User: The target is a DUF4468 domain-containing protein from Dysgonomonas, possibly just one domain of it, and the binder is an 86-residue minibinder.

Target sequence: MPVMKNKYLLLSLFFSLFFVSLELQAQEDNVYIFDEFKNGKAVYKNGAIVSAKLNYDPLNQRMLFLSPSDNALLEIVNPSDISYINIEGRMFEQIKGNLFYERINYNNFIFYIQWRYKAVSEGKPSGYGMTSTTSAITSVSVINKEGRTIPLNVSEKFNYKPDNFYYIKINNTQKRFSSPDSLAKLFKAHKEEIKKYIKENKLDFGNPEDIKSAVEYCSQYTVK

Starting binder: MTAAELLEEARREGSGPRQYSLKALLAMLKNGEIPDPEEVAELVRRRPKDEETRARLAREAFEIAFMPDREEALRKGRELVEELER

Predicted starting complex, target first:
């Protein structure tokens, strides 16, 4: 029964305290949305709810969970069977494969955040500019010298830079925005009010929290 | 009638867990409380609805519980309960 499994899991925790400490140190440099894998819930299209330890990897655009038996990092096998994943009150909607957008339901529209990172090669001036290339393939898939994880010195060769996309969705129409002007245009009758709010509050569209604030202000208005 | 009185009434009148849960759910919403969406989904799964409707309502319970606008979430929660009742 589940109670007997819980007792076994507690004994297993004594052995893994050492591993947990090592993994926590390694996870300080990860690009995941959460600082550690969190207890979350997957809401399936058929209405079923499954609990797991979850996190999101914006670099490889994938939802990950920890295997309950050995804490291995796993991708969800049939992610298209999932409608939403909720982690600490934040909702993530399945889009395609293991790609999930963060979703916030406002009265008149849905706000989507596509959390993204890209690797930018340091100090390599080329025809692609000073950051080297925005298309540099990141090898977050990890390989070490003995066929295990590549040490953190791989991250020293590349910097990771946020590159989020933001969307407003009404019915079946989804529109991307990336600037105060492009956001305000989605709310035609209130365009000047929205631009004024953003300017007066000094909201920086390079900062996701400031974009969330701007969109929350817009939520009082009807789109179109 | 207060939410506490409504909950007590539901306990006395409930002949099954489903009726008690609906009355309790409605009382919570009238008291300005957003119910735990997992509990709502459990109730939905036991309602005499077709499978597609139950799946939709269970998903909606989660969408409602995490809406930023609390007044709108309460309004939509009441609509969900009304659909559960028929």
């Amino acid at each position: 029964m589940p109670v007997m499994k819980n007792k076994y899991l507690l004994l297993s925790l004594f052995f893994s305290l050492f591993f947990v400490s090592l993994e926590l140190q390694a996870q300080e440099d990860n690009v995941y949305i959460f600082d550690e894998f969190k207890n979350g819930k997957a809401v399936y299209k058929n209405g079923a709810i499954v609990s797991a330890k979850l996190n999101y990897d914006p670099l490889n655009q994938r939802m990950l969970f920890l295997s309950p038996s050995d804490n291995a990092l796993l991708e969800i096998v049939n992610p298209s069977d999932i409608s939403y994943i909720n982690i600490e009150g934040r909702m993530f909607e399945q889009i395609k494969g293991n790609l999930f957008y963060e979703r916030i339901n406002y009265n008149n529209f849905i706000f989507y955040i596509q959390w993204r990172y890209k690797a930018v090669s340091e100090g390599k001036p080329s025809g692609y500019g000073m950051t080297s290339t925005t298309s540099a393939i990141t090898s977050v898939s990890v390989i070490n010298k003995e066929g295990r994880t590549i040490p953190l010195n791989v991250s020293e060769k590349f910097n990771y830079k946020p590159d989020n996309f933001y969307y407003i969705k009404i019915n079946n129409t989804q529109k991307r925005f990336s600037s105060p002007d492009s956001l305000a245009k989605l709310f035609k009758a209130h365009k000047e009010e929205i631009k004024k709010y953003i300017k007066e509050n000094k909201l920086d569209f390079g900062n996701p929290e400031d974009i969330k604030s701007a969109v929350e202000y817009c939520s009082q208005y009807t789109v179109k | 009638m207060t939410a506490a009185e409504l909950l007590e009434e539901a306990r006395r009148e409930g002949s099954g867990p489903r009726q008690y849960s609906l009355k309790a759910l409605l009382a919570m919403l009238k008291n300005g409380e957003i119910p735990d969406p997992e509990e709502v989904a459990e109730l939905v799964r036991r309602r005499p609805k077709d499978e597609e409707t139950r799946a939709r309502l269970a998903r909606e319970a989660f969408e409602i519980a995490f809406m930023p606008d609390r007044e709108e979430a309460l309004r939509k929660g009441r609509e969900l309960v009304e659909e559960l009742e028929r």

Where do they meet?

Expert: The site is mostly strands with adjoining loops, covering parts of the target stretches K41 to I49, S83 to M91 and R103 to N107. The binder faces it chiefly with helix 4 and the following loop. All structures and effects on binding here are a prediction model's presumably reasonable estimates, not measurements.

User: With the starting binder as the reference, what does the substitution F66I do?

Expert: Binder F66, on helix 4, rests against target N86, G89 and M91. The candidate scores below the reference. It has no reliable placement, perhaps because branched isoleucine cannot cover this patch as a flat ring does.

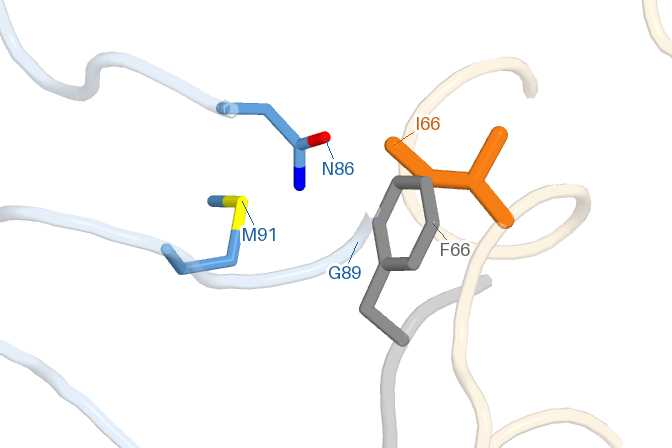
F66I is overlaid on the earlier pose, with the old side chain gray, the new one orange and target N86, G89 and M91 blue. The close-ups each come from a single predicted structure, whose polar contacts are dashed; the text counts only contacts that most of the models share.

User: What about A55L?

Expert: Binder A55, earlier in helix 4, touches N46 in a target loop. Leucine brings a predicted loss. The docking becomes uncertain, and the larger side chain may crowd that loop.

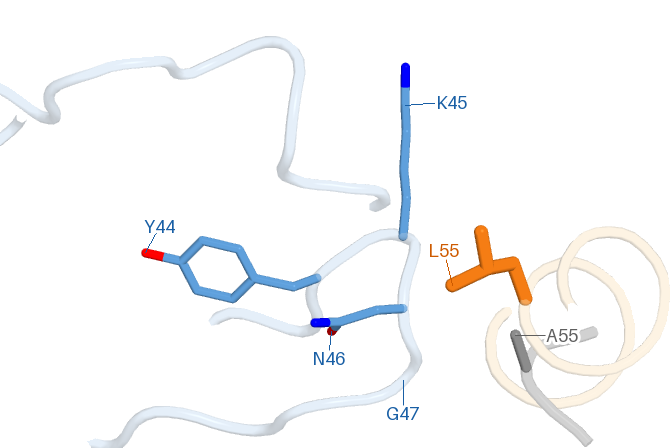
A55L is shown with target Y44, K45, N46 and G47.

User: And E38L?

Expert: From helix 3, binder E38 lies against target K41 and forms a salt bridge with it. This scores below the reference. No dependable pose emerges, plausibly because leucine offers the lysine no opposite charge.

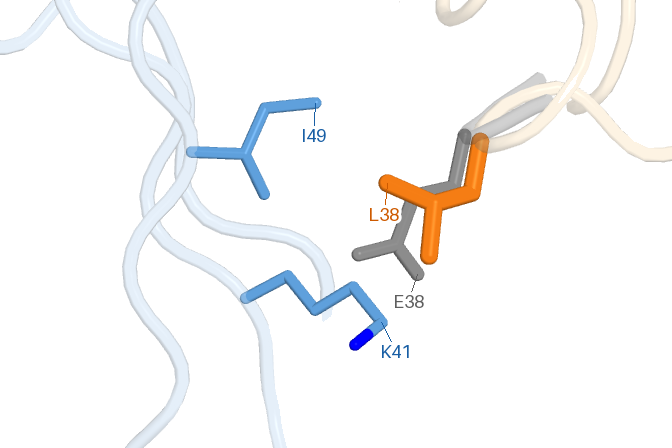
E38L is overlaid on the earlier pose beside target K41 and I49.

User: How does A55Q fare?

Expert: Replacing the alanine next to target N46 with glutamine gives a predicted loss. The binder's position is unresolved, which suggests that polarity does not make up for added length here.

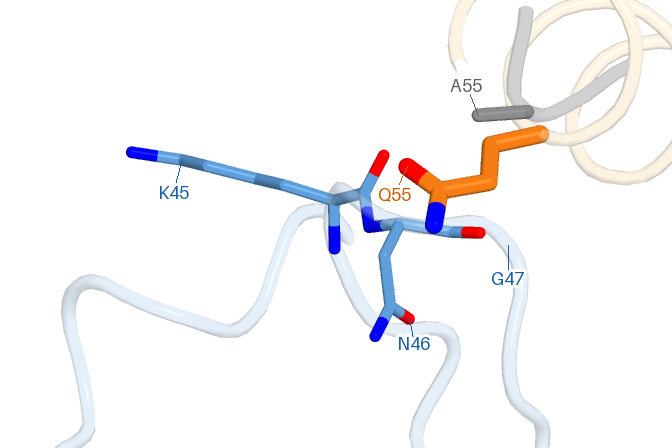
A55Q is superimposed on the earlier pose near target K45, N46 and G47.

User: What happens with F62A?

Expert: Binder F62, on helix 4, covers target V43 and I49. Alanine scores below the reference. The complex is poorly defined, probably because a methyl group cannot span these hydrophobic strand residues.

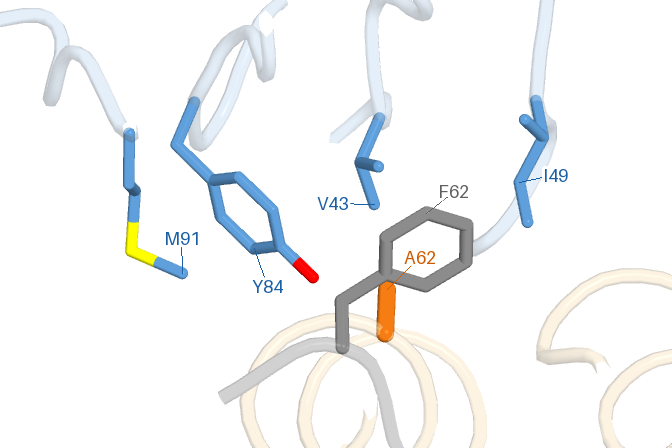
F62A appears with target V43, I49, Y84 and M91.

User: And E38R?

Expert: This reverses the charge of the glutamate paired with target K41. The result is a predicted loss, with no settled pose. Arginine may repel the lysine, and like leucine it gives up the salt bridge.

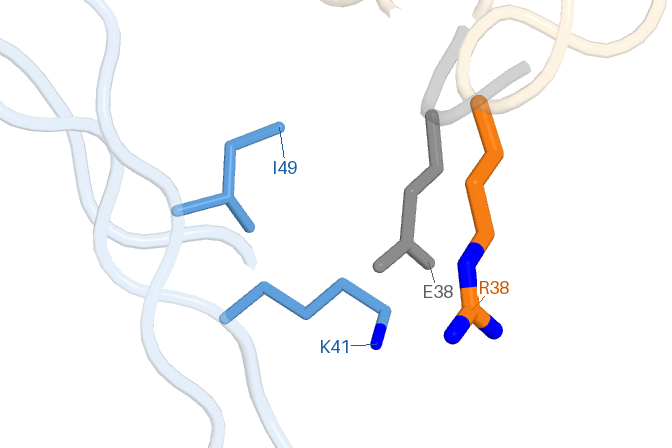
E38R is laid over the earlier pose next to target K41 and I49.

User: What does E63F do?

Expert: Binder E63, on helix 4, leans on target Y84, hydrogen-bonds to it and forms a salt bridge with target R103. The candidate scores below the reference and cannot be placed reliably. Phenylalanine can supply neither polar interaction, a likely cause.

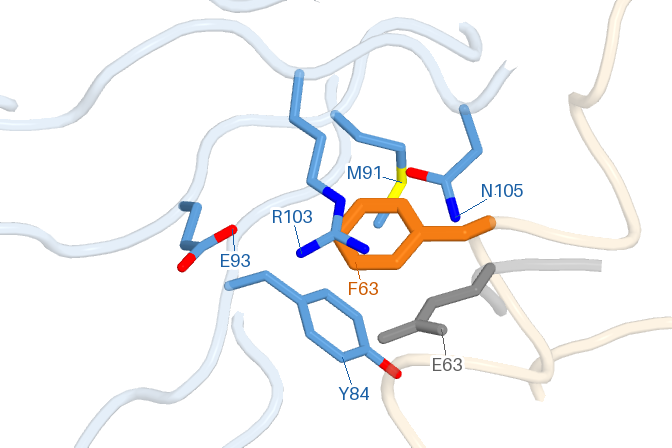
E63F is shown among target Y84, M91, E93, R103 and N105.

User: How about A55N?

Expert: Asparagine takes the place of the alanine touching target N46. It is a predicted loss, and the binding mode is unclear. As with leucine and glutamine, size seems to be the obstacle.

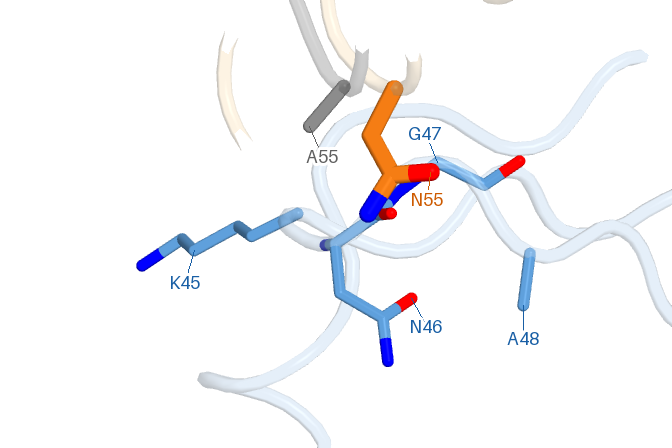
A55N is overlaid on the earlier pose by target K45, N46, G47 and A48.

User: And F62N?

Expert: The ring over target V43 and I49 becomes a small amide. This scores below the reference, without a convincing docked arrangement. Together with alanine, it suggests that the patch needs a large nonpolar partner.

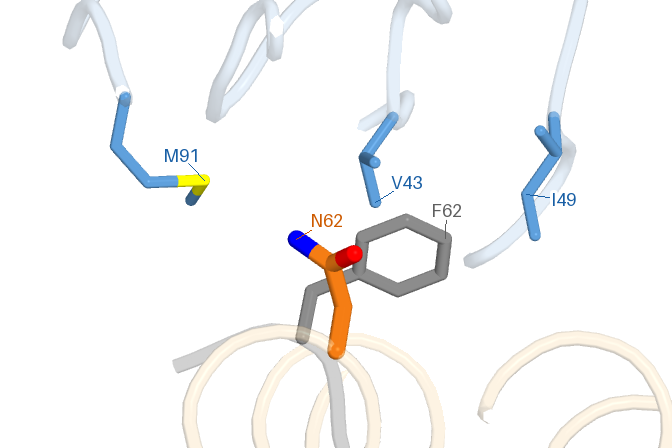
F62N is superimposed on the earlier pose with target V43, I49 and M91.

User: What about M67Q?

Expert: Binder M67, in the loop after helix 4, only grazes target N105, Y106 and N107. Glutamine produces a predicted loss and an uncertain pose. Such faint contacts do not explain the result.

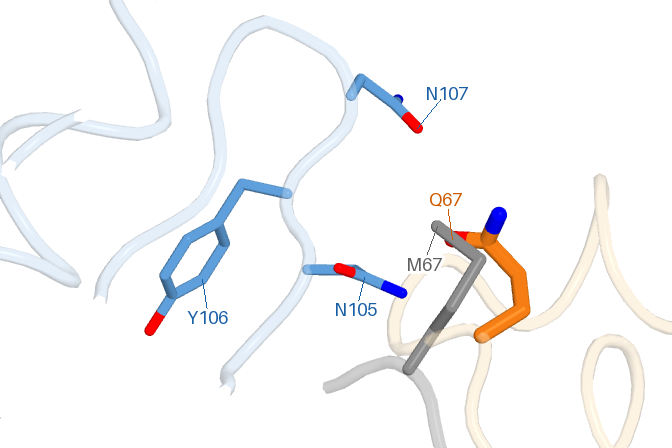
M67Q appears beside target N105, Y106 and N107.

User: How does F66Y fare?

Expert: This adds a hydroxyl to the ring lying against target N86, G89 and M91. The predicted gain is large, and the candidate becomes the reference. Tyrosine keeps the same partners, while binder R59 gains contact with target K45 and binder M67 with target N105. The hydroxyl may suit the partly polar surroundings, but it shows no hydrogen bond to the target, so the size of the gain is not fully explained.

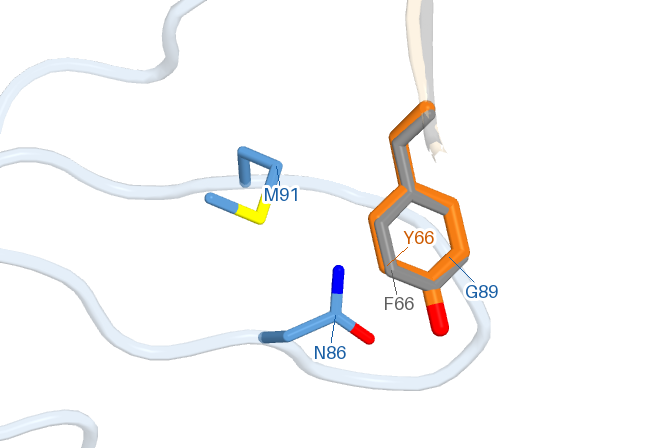
F66Y is shown with target N86, G89 and M91.

User: What does E63H do?

Expert: In the new reference, binder E63 still touches and hydrogen-bonds to target Y84. Histidine scores far below it, leaving no trustworthy pose. Since phenylalanine also loses, a flexible carboxylate seems to suit this spot near target R103 better than a ring.

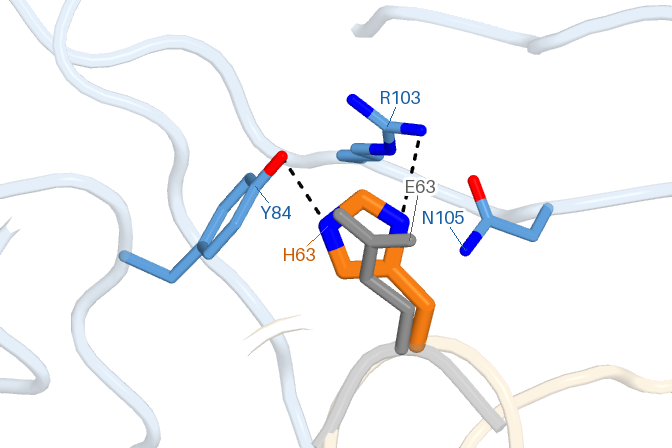
E63H appears with target Y84, R103 and N105.

User: And D69H?

Expert: Binder D69, in the loop after helix 4, contacts target N107 and hydrogen-bonds to it. The candidate scores about level with the reference and is not kept. Histidine instead lies against target Y106 and hydrogen-bonds to target E216 and S219, apparently an even trade.

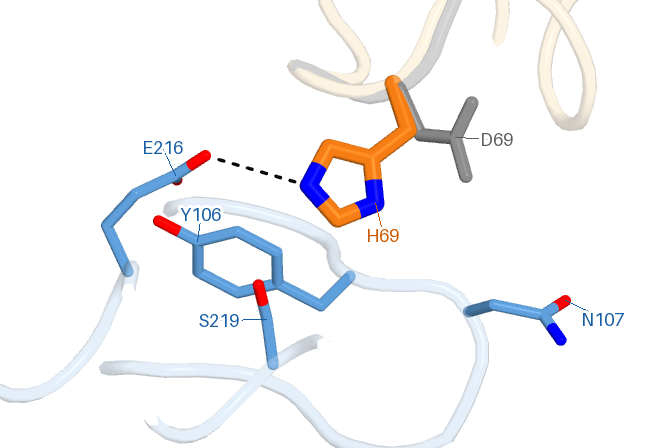
D69H is shown among target Y106, N107, E216 and S219.

User: What happens with A55G?

Expert: This removes the methyl group beside target N46. It scores above the reference and is carried forward with F66Y. Glycine only brushes target K45, N46 and G47. Binder E51 now meets target N46, and binder R59 shifts its packing from target K45 to Y84. Less bulk may let the helix settle against the loop, consistent with the losses for larger residues.

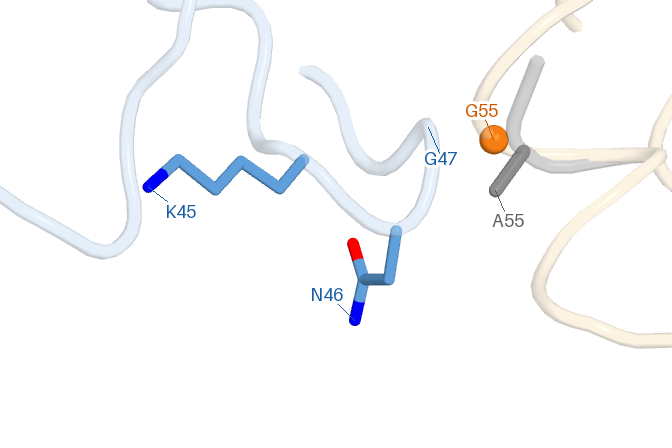
A55G appears next to target K45, N46 and G47.

User: How about A58I?

Expert: Binder A58, on helix 4, sits against target G47. The prediction is essentially unchanged, so alanine stays. Isoleucine keeps that contact, and binder R45 gains a hydrogen bond to the G47 backbone, but binder R59 and F62 lose touch with target Y84 and M91, respectively. These changes may cancel.

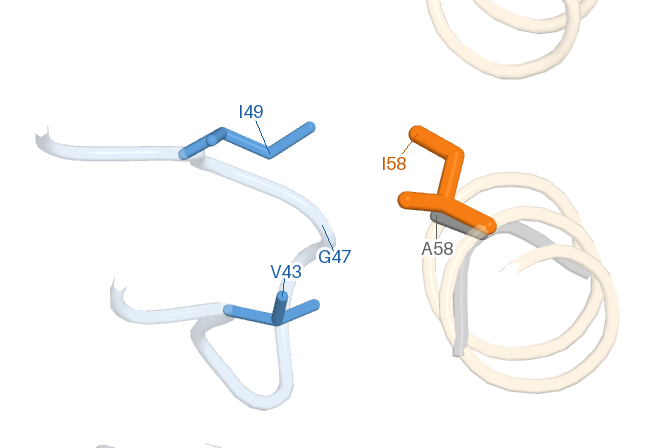
A58I is shown with target V43, G47 and I49.

User: And I34L?

Expert: Binder I34 is a loop residue with no persistent target contact. Leucine scores about the same, and the reference stands. It also stays clear of the target, which probably explains the tolerance, although binder E51 loses contact with target N46 and binder R59 with target Y84.

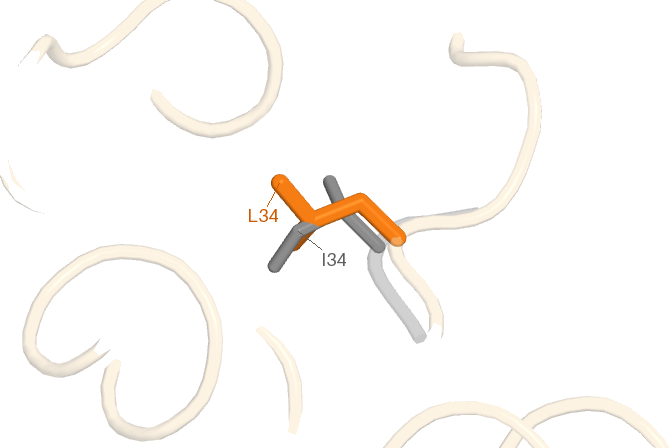
I34L is shown with no target residue near enough to draw.

User: What does Y66S do?

Expert: Binder Y66 spans target N86, G89 and M91. Serine gives a predicted loss. It retains M91 and hydrogen-bonds to target N105, while binder F62 exchanges target M91 for N86. The new bond apparently cannot replace the ring's broad coverage.

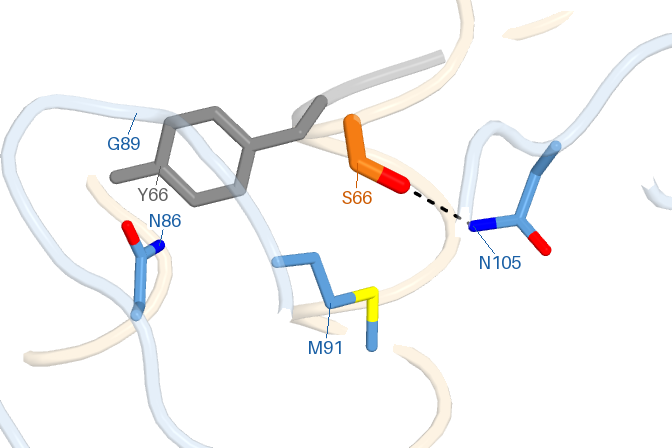
Y66S appears among target N86, G89, M91 and N105.

User: What about R59F?

Expert: Binder R59, on helix 4, hydrogen-bonds to the backbone of target K45 and lies along target S83 and Y84. The candidate scores far below the reference. Phenylalanine keeps only Y84. Binder E63 moves its hydrogen bond and packing from target Y84 to N105, and binder E38 loses target I49. Arginine's reach and backbone bond probably help hold the neighbouring contacts in register.

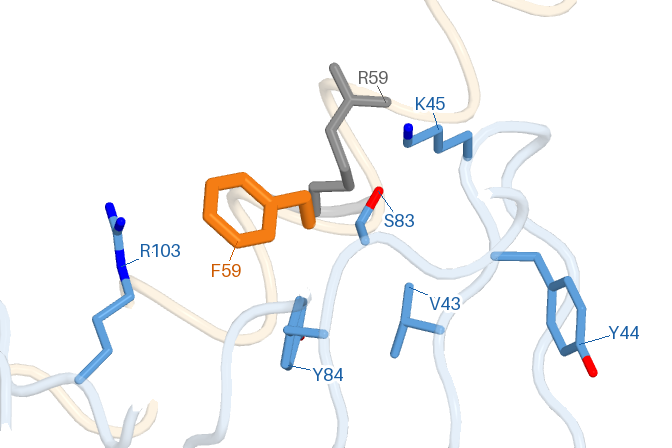
R59F is shown with target V43, Y44, K45, S83, Y84 and R103.

User: Which design comes out best overall?

Expert: The A55G/F66Y binder, which scores far above the start and has a confidently predicted interface.

Final binder: MTAAELLEEARREGSGPRQYSLKALLAMLKNGEIPDPEEVAELVRRRPKDEETRGRLAREAFEIAYMPDREEALRKGRELVEELER

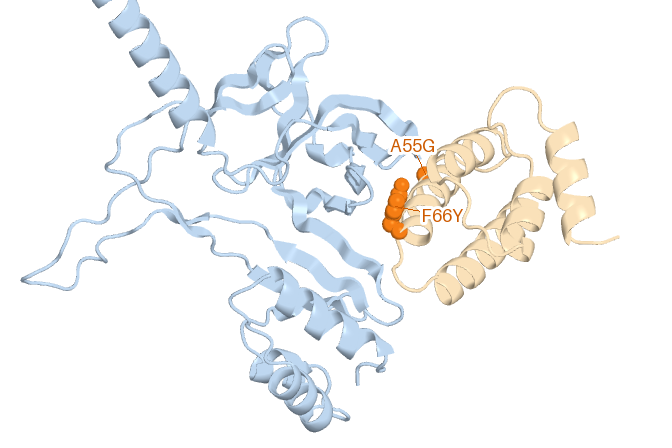
The final complex has the target pale blue and the binder pale orange, with orange spheres marking A55G/F66Y.

User: What does this target want from a binder?

Expert: The predictions favor an interface centred on binder helix 4. It carries a large hydrophobic residue, F62, over target V43, I49 and M91, and an aromatic ring at 66, preferably tyrosine, over target N86, G89 and M91. At binder position 55, beside the target's N46 loop, glycine does best.

Around that core, they favor binder R59 for the target K45 backbone, binder E63 for target Y84 and R103, and binder E38 for target K41. Binder P68 meets target I104 and Y106, and binder E72 meets target N107, though neither position is varied. I34L, A58I and D69H are each tolerated without benefit.

For predicted binding, the binder changes to avoid are enlarging 55, removing the rings at 62 or 66, putting rings at 59 or 63, giving up the negative charge at 38, and replacing M67 with glutamine.